# A nanobody against D-tyrosyl-tRNA(Tyr) deacylase

Target, the deacylase from *Fluviispira*: MHDDDLLVRCVVQRATHAEVIIEGKSQGSFTKGLVILFGIGFQKSQPEIPETDVPVLLNKFYPTFEKLAEKLISLRIFNDNDGKMNLSVKDIKGGLYLISQFTLFADCKKGNRPSFTLSARPYLAKPLYELFFETLQKKAEENKVLSGIFAANMQVLFCNDGPVTLTIEAGVKGIL

Starting binder, a nanobody (VHH): EVQLVESGGGLVQAGGSLRLSCVASGIDISDDTMAWYRQPPGNERDWVATIIPDITLYADSVKGRFTVSRDNAKNTLYLQMNSLEPEDTATYYCWDVSANIWGQGTLVTVSS

A model of the two together, with the target as the first chain:
């Protein structure tokens, strides 16, 4: 199994008035919470992984996804009454928007056309994205958890509130 | 001895339904990642569905028509197959991914 190089990248933004529009139809909205851009890819090169090994990857990554979901829900990046970032999205009862973003693995070193060869192919990326969405939804309990549609053309509308932007990476062994 | 035994296959008309069972013995599958695969005649095995322990994931070709579930009291994994199409004709295999144990398969034939 060539899963050592497999990575999850999250770009997490503190957001107000978040909404995703697909073909003119809203996928839902929240007033305050997190917009989470989520990508699956490889650090150096994408190995040949048989389609029959997808459940093996899902099984291996599930503990990491539990940790990552808990981390996202517990991040203390919302202001308390004193203006200090001491509250989590759970504390403020905010929303979470999970958005598939394969371009987080763009390679821009050569020429002006980005390369996406490090982004996991859809047969790997889609089930991993769906597993993470379900994991996040279970961990979030009462918080609203919304998603776009994997690989859809999406309009992502929100105000970055702060701004506050974080990058989080995770591998099979956990958060990096 | 550890075994997974599939049953419930057979001949069914297009549009029909079948429920496959996978009974485990010698191993407790309650917390395991389990999967269903199928092998169409003359082709390689294809992924159908996975359950981790309580999260279910499906291949696009079966999404909305097939449902995987398990009954921990009976140590049994199920695949409910609805709206069957001739393209669903295959030998269906149960796989305990955590333990790396395969069943022997059960044949499903969907006629036009």
């Amino acid at each position: 199994m060539h899963d050592d190089d497999l990575l999850v990248r999250c770009v997490v933004q503190r957001a107000t008035h978040a909404e995703v529009i697909i073909e003119g139809k809203s996928q839902g909205s929240f007033t305050k919470g997190l917009v989470i851009l989520f990508g699956i890819g490889f650090q150096k090169s994408q190995p040949e992984i048989p389609e029959t090994d997808v459940p093996v990857l899902l099984n291996k990554f599930y503990p990491t996804f539990e940790k990552l979901a808990e981390k996202l829900i517990s991040l203390r990046i919302f202001n308390d009454n004193d203006g200090k970032m001491n509250l989590s999205v759970k504390d403020i009862k905010g929303g979470l928007y999970l958005i598939s973003q394969f371009t987080l693995f763009a390679d821009c070193k050569k020429g002006n056309r980005p390369s996406f060869t490090l982004s996991a192919r859809p047969y790997l990326a889609k089930p991993l994205y769906e597993l993470f969405f379900e994991t996040l939804q279970k961990k979030a309990e009462e918080n609203k958890v919304l998603s776009g549609i994997f690989a859809a053309n999406m309009q992502v509308l929100f105000c970055n509130d702060g701004p506050v932007t974080l990058t989080i990476e995770a591998g099979v062994k956990g958060i990096l | 001895e550890v075994q997974l035994v599939e049953s419930g296959g057979g001949l069914v008309q297009a549009g029909g339904s079948l429920r496959l069972s996978c009974v485990a013995s010698g191993i407790d599958i309650s917390d395991d990642t389990m999967a269903w695969y199928r092998q169409p005649p003359g082709n390689e095995r294809d992924w159908v569905a996975t359950i981790i322990p309580d999260i279910t994931l499906y291949a696009d070709s079966v999404k909305g028509r097939f449902t995987v579930s398990r009954d921990n009291a009976k140590n049994t994994l199920y695949l409910q197959m609805n709206s069957l199409e001739p393209e669903d004709t295959a030998t269906y295999y149960c796989w305990d991914v955590s333990a790396n144990i395969w069943g022997q398969g059960t044949l499903v034939t969907v006629s036009s």

Residues are numbered sequentially along each chain, not by an antibody scheme. The site is helical and draws on two stretches of the target, Glu51 to Tyr62 and Lys126 to Lys138. Pro55, Val56, Leu58, Tyr62 and Leu131 offer nonpolar surface, bordered by Asn59, Lys126, Glu130, Glu134 and Lys138. The nanobody meets it with all three binding loops (CDR1, CDR2 and CDR3) and part of its framework.

All structures and effects on binding described here are computed, not measured. Each trial makes one or more swaps in the reference, the best design up to that point, which is initially the starting binder.

## Trial 1: I52W

Following I52W, the target is predicted to be bound far less well than by the reference. In CDR2, the binder's Ile52 rests against the target's Leu58, Tyr62 and Leu131. Tryptophan reaches the same residues, but the binder's Ala35 loses the target's Pro55, and its Leu57 loses the target's Leu58. The bulky indole ring probably crowds its neighbors off the surface.

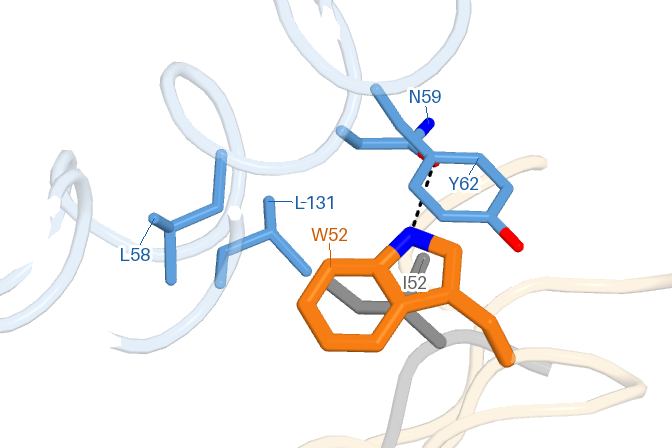
I52W beside the target's Leu58, Asn59, Tyr62 and Leu131, with the old side chain gray, the new one orange and target residues blue. Throughout, dashed lines are the polar contacts of just the one model drawn; some don't hold up in repeat predictions, and the text doesn't count them.

## Trial 2: T50L

In simulations of the complex, the T50L variant is predicted to bind far more favorably than the reference. The binder's Thr50, in CDR2, only grazes the target's Pro55 and Leu58, whereas leucine settles against both. Replacing a short, hydroxyl-bearing side chain with a longer hydrocarbon plausibly fills a nonpolar gap. The binder's Trp47 also gains the target's Val54, although its Ala35 and Trp95 lose the target's Pro55. T50L becomes the reference.

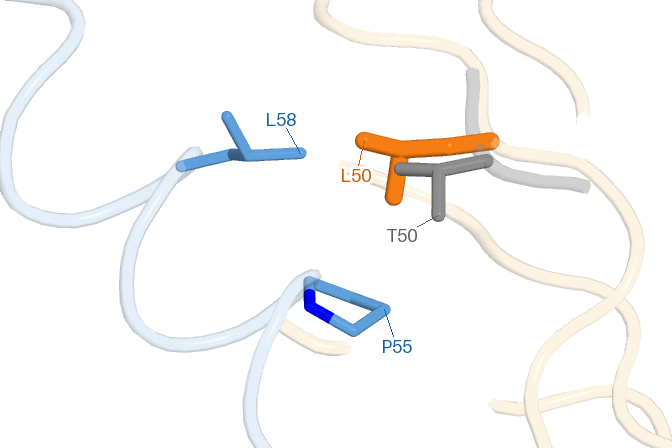
T50L with the target's Pro55 and Leu58.

## Trial 3: T33I/P53G/S98D

T33I/P53G/S98D against the reference, in predicted binding: a large advantage to the reference. In CDR1, the binder's Thr33 hydrogen-bonds to the target's Asn59; isoleucine keeps the touch but cannot make the bond. Glycine gives up the contact between the binder's Pro53 and the target's Tyr62, and may loosen CDR2, where Ile52 loses the target's Leu58. A new hydrogen bond from Asp98 in CDR3 to the target's Asn59 does not rescue the combination.

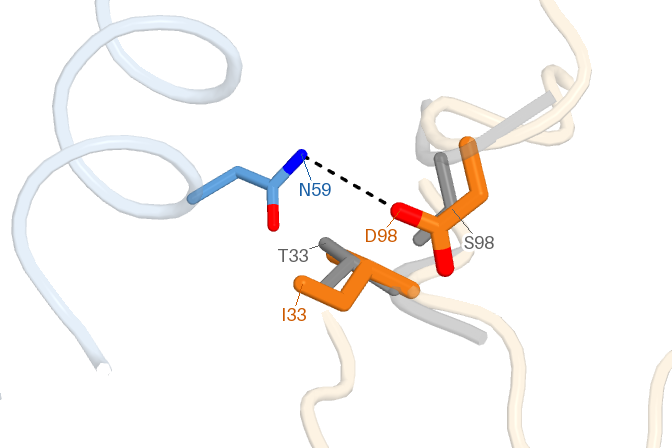
T33I and S98D around the target's Asn59.

## Trial 4: P53F/L57G/S98T

The P53F/L57G/S98T mutant should, by prediction, bind much less avidly than the reference. The binder's Phe53 still meets the target's Tyr62, and its Thr98, like serine, only brushes the target's Asn59. The conspicuous change is in CDR2, where glycine removes the side chain with which Leu57 covered the target's Glu130 and Leu131. That loss is a likely cause, though the swaps cannot be separated here.

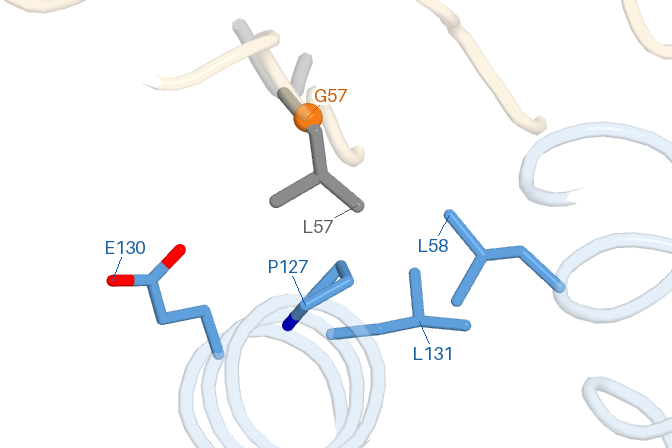
L57G with the target's Leu58, Pro127, Glu130 and Leu131.

## Trial 5: P53Y/D54Q/L57E

Following P53Y/D54Q/L57E, the target is expected to be held much more weakly than by the reference. The binder's Tyr53 retains the target's Tyr62, but the other swaps alter charges. Neutral Gln54 abandons the salt bridge from the binder's Asp54 to the target's Lys138, while Glu57 trades nonpolar contact for a negative charge near the target's Glu130. Both could contribute, as could the binder's Val97 slipping off the target's Pro55 and Val56.

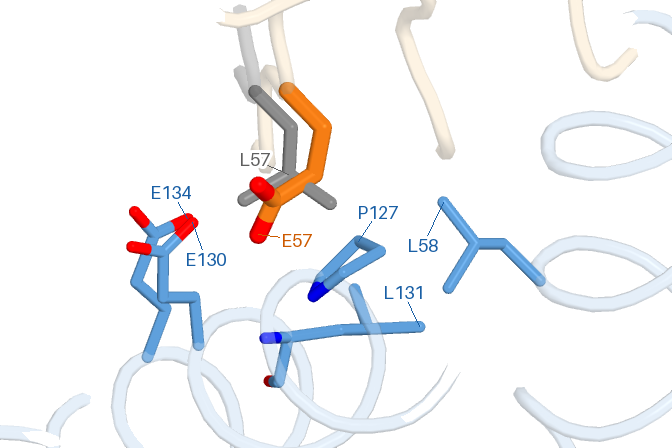
L57E with the target's Leu58, Pro127, Glu130, Leu131 and Glu134.

## Trial 6: I52L/L57I/V97I

In the modelled complex, the I52L/L57I/V97I variant is expected to bind more favorably than the reference. The binder's Ile57 keeps the target's Glu130 and Leu131 and adds Leu58 and Pro127, spanning both stretches of the site. The other positions touch less than before: Leu52 retains only the target's Tyr62, and Ile97 in CDR3 merely skims the target's Pro55 and Asn59. In the framework, Trp47 gains the target's Glu51, and Asp60 lies against the target's Lys126.

The contacts point toward position 57, but this trial alone cannot assign credit. All three swaps join T50L in the new reference.

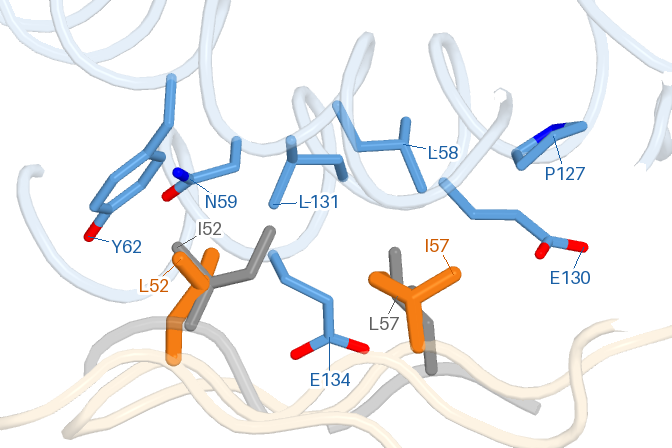
L57I and I52L with the target's Leu58, Asn59, Tyr62, Pro127, Glu130, Leu131 and Glu134.

## Trial 7: T33R/D54E/I97V

T33R/D54E/I97V against the reference, in computed binding: advantage to the reference. The binder's Arg33 still hydrogen-bonds to the target's Asn59 but no longer nestles against it. Glu54 preserves the charge of the binder's Asp54 yet loses the salt bridge to the target's Lys138, suggesting that side-chain length matters too. Val97, like isoleucine, makes only glancing contact.

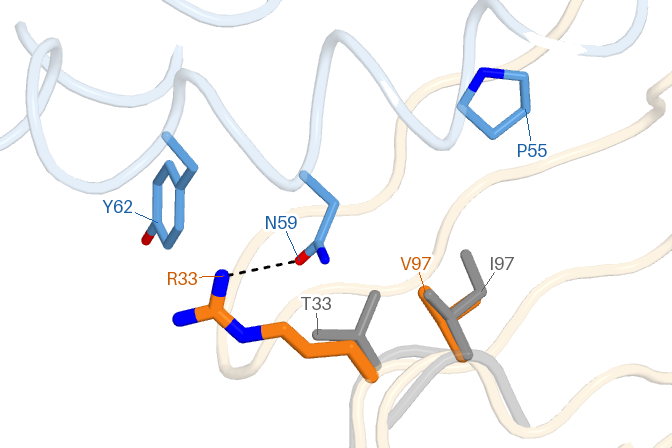
T33R and I97V with the target's Pro55, Asn59 and Tyr62.

## Trial 8: T33P/D54S/I57L

The T33P/D54S/I57L mutant is expected to bind far less avidly than the reference. The binder shifts on the target. Its Pro33 meets the target's Leu131 instead of Asn59, its Ser54 hydrogen-bonds to the target's Glu130 instead of pairing with Lys138, and its Leu57 only grazes the target's Tyr123 and Pro127. Removing the hydrogen bond and salt bridge together may leave too little to hold the original pose.

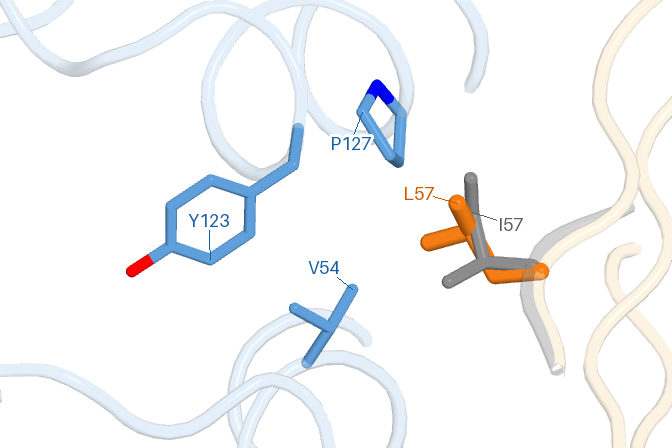
I57L with the target's Val54, Tyr123 and Pro127, the old binder laid onto the new pose.

## Trial 9: W95F

Following W95F, the target is predicted to be bound about as well as by the reference. In CDR3, the binder's Trp95 lies against the target's Val56, which the smaller phenylalanine hardly reaches. Meanwhile the binder's Ile97 closes onto the target's Pro55, Val56 and Asn59, perhaps compensating. With no clear gain, the reference keeps Trp95.

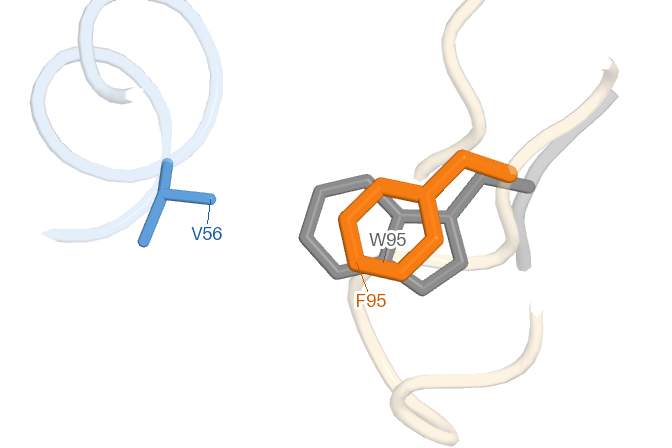
W95F beside the target's Val56.

## Trial 10: I57L

In simulations, the I57L variant is predicted to bind less favorably than the reference. Leucine keeps the target's Leu58, Glu130 and Leu131 but misses Pro127, and the binder's Asp54 loses its salt bridge to the target's Lys138. Since leucine and isoleucine are isomers, the preference probably reflects shape: branching nearer the backbone seems to fit better here. This isolated reversal supports a real contribution from Ile57 in trial 6.

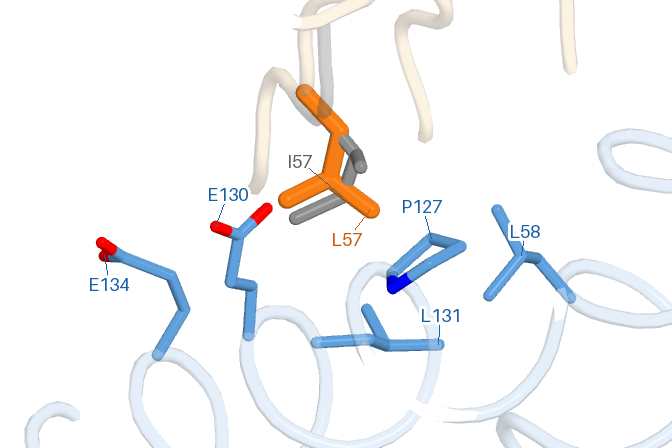
I57L with the target's Leu58, Pro127, Glu130, Leu131 and Glu134.

## Trial 11: T33I

T33I against the reference, in predicted binding: advantage to the reference. Isoleucine still touches the target's Asn59 but lacks the hydroxyl that hydrogen-bonds to its amide. The binder's Ile57 also loses the target's Glu130. Made alone, the swap suggests that threonine's polar partnership is worth more here than extra hydrocarbon.

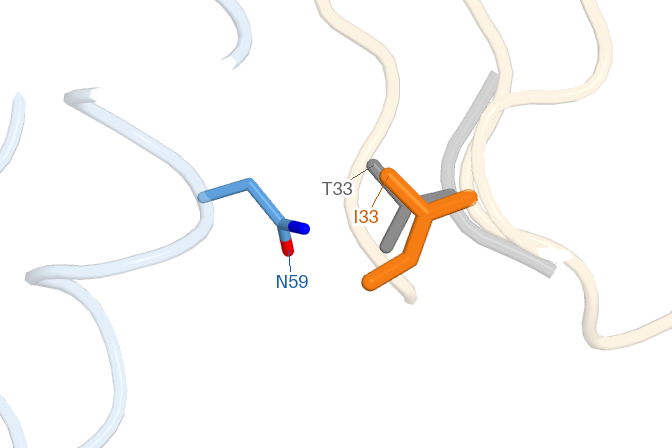
T33I beside the target's Asn59.

## Trial 12: L50I/I57R/I97L

The L50I/I57R/I97L mutant should bind far less avidly than the reference, according to the prediction. The binder's Ile50 retains the target's Pro55 and Leu58, and its Leu97 gains firmer contact with the target's Pro55 and Val56. Arg57 loses the target's Pro127 but forms salt bridges with Glu130 and Glu134.

These mostly attractive contacts do not explain the result. Partly burying a charge beside the target's leucines may be costly, but no swap is isolated.

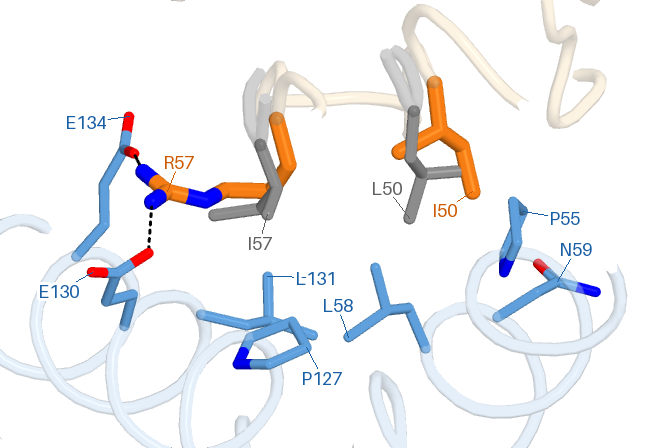
I57R and L50I with the target's Pro55, Leu58, Asn59, Pro127, Glu130, Leu131 and Glu134.

## Trial 13: L52I

Following L52I, the target is expected to be bound about as well as by the reference. Isoleucine keeps the target's Tyr62 and adds Leu131, while the binder's Ile57 loses the target's Leu58. Position 52 appears to accept either isomer, so I52L probably added little in trial 6. Leu52 stays.

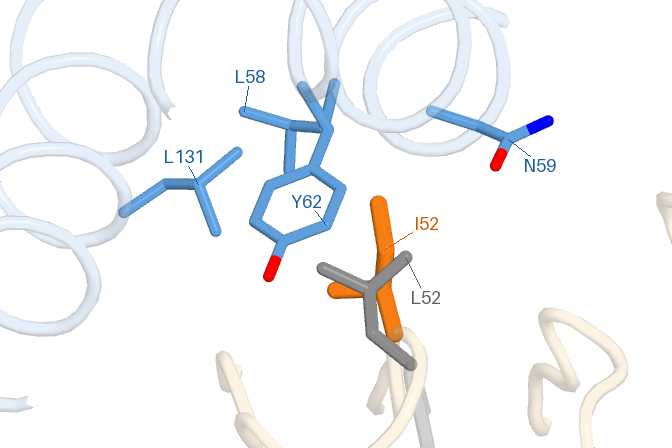
L52I with the target's Leu58, Asn59, Tyr62 and Leu131.

## Trial 14: I97N

In the computed complex, the I97N variant is predicted to bind less favorably than the reference. The binder's Ile97 only skims the target's Pro55 and Asn59; asparagine retains the faint touch on Asn59 and gains no hydrogen bond. The binder's Trp47 also loses the target's Glu51. These small changes explain little, though a polar amide may be poorly suited to the neighborhood of the target's Pro55 and Val56.

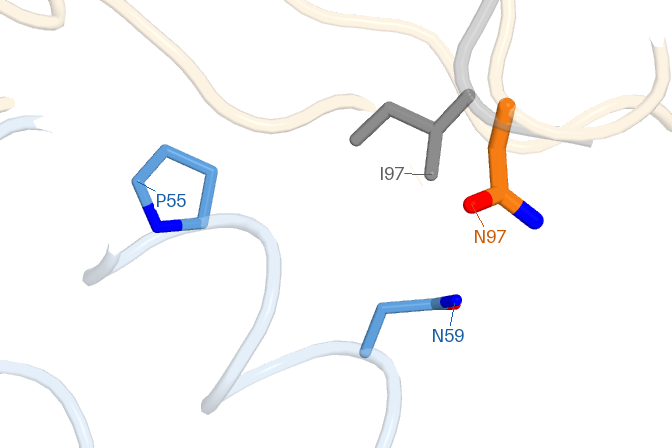
I97N with the target's Pro55 and Asn59.

## Trial 15: L52P

L52P against the reference, in modelled binding: advantage to the reference. Proline touches the target's Tyr62 as leucine does, but the binder's Ile55 loses the target's Leu131. Proline's ring constrains the backbone and may reshape CDR2 enough to displace that neighbor.

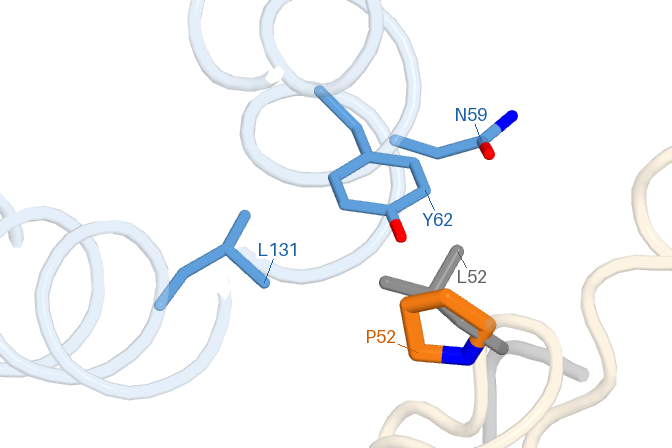
L52P with the target's Asn59, Tyr62 and Leu131.

## Trial 16: I55Y

The I55Y mutant is predicted to bind less avidly than the reference. In CDR2, the binder's Ile55 lies against the target's Tyr62, Leu131, Glu134 and Thr135. Tyrosine keeps these and adds Lys138, but the binder's Asp54 now sits near the target's Glu66. The larger ring may shift the loop and bring these negative charges together, offsetting the added contact.

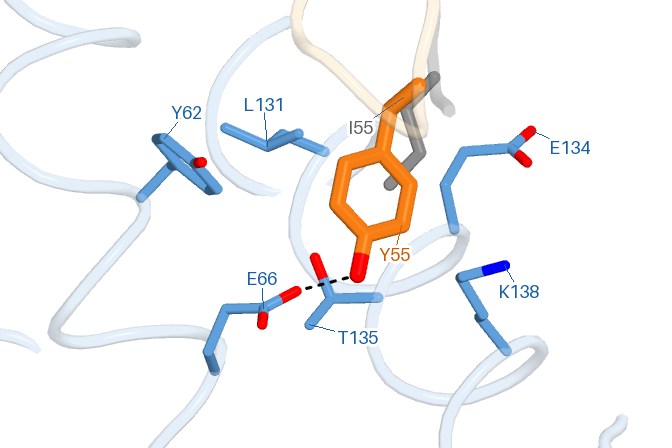
I55Y with the target's Tyr62, Glu66, Leu131, Glu134, Thr135 and Lys138.

## The resulting design

The best design overall is the reference established in trial 6, T50L/I52L/L57I/V97I. It is predicted to bind far better than the starting binder, and its interface is modelled with confidence.

Its sequence: EVQLVESGGGLVQAGGSLRLSCVASGIDISDDTMAWYRQPPGNERDWVALILPDITIYADSVKGRFTVSRDNAKNTLYLQMNSLEPEDTATYYCWDISANIWGQGTLVTVSS

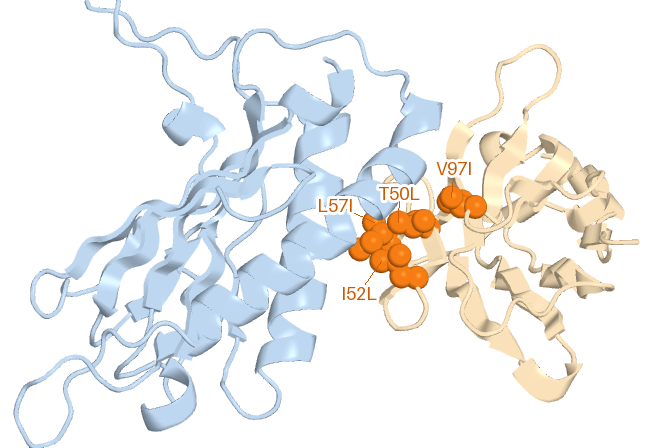
The whole final complex, with the target pale blue, the binder pale orange and the side chains that differ from the start as orange spheres.

## What this target wants from a binder

The predictions favor medium-sized aliphatic side chains in CDR2. The clearest gain comes from leucine at binder position 50, against the target's Pro55 and Leu58. Position 57 prefers isoleucine, reaching the target's Leu58, Pro127, Glu130 and Leu131. Position 52 takes leucine or isoleucine beside the target's Tyr62, and position 55 does better with isoleucine than tyrosine. In CDR3, position 95 accepts tryptophan or phenylalanine, while position 97 favors isoleucine over asparagine.

Around this core, the favored design keeps short polar partners: the binder's Thr33 for the target's Asn59 and, on less direct evidence, its Asp54 for the target's Lys138. The framework contributes too, though no trial varies it. Tyr37 hydrogen-bonds to the backbone of the target's Thr52, Trp47 covers the target's Glu51, Val54, Pro55 and Pro127, and Asp60 and Lys63 pair with the target's Lys126 and Glu130, respectively.

The predictions disfavor large rings at binder positions 52 and 55, proline at 52, and isoleucine in place of Thr33. Glycine or a charge at 57, and replacement of Pro53, appear only in combinations that fare much worse, so they warrant caution without carrying individual blame. Throughout, a side chain that fits without disturbing its neighbors tends to do better than one that simply touches more of the target.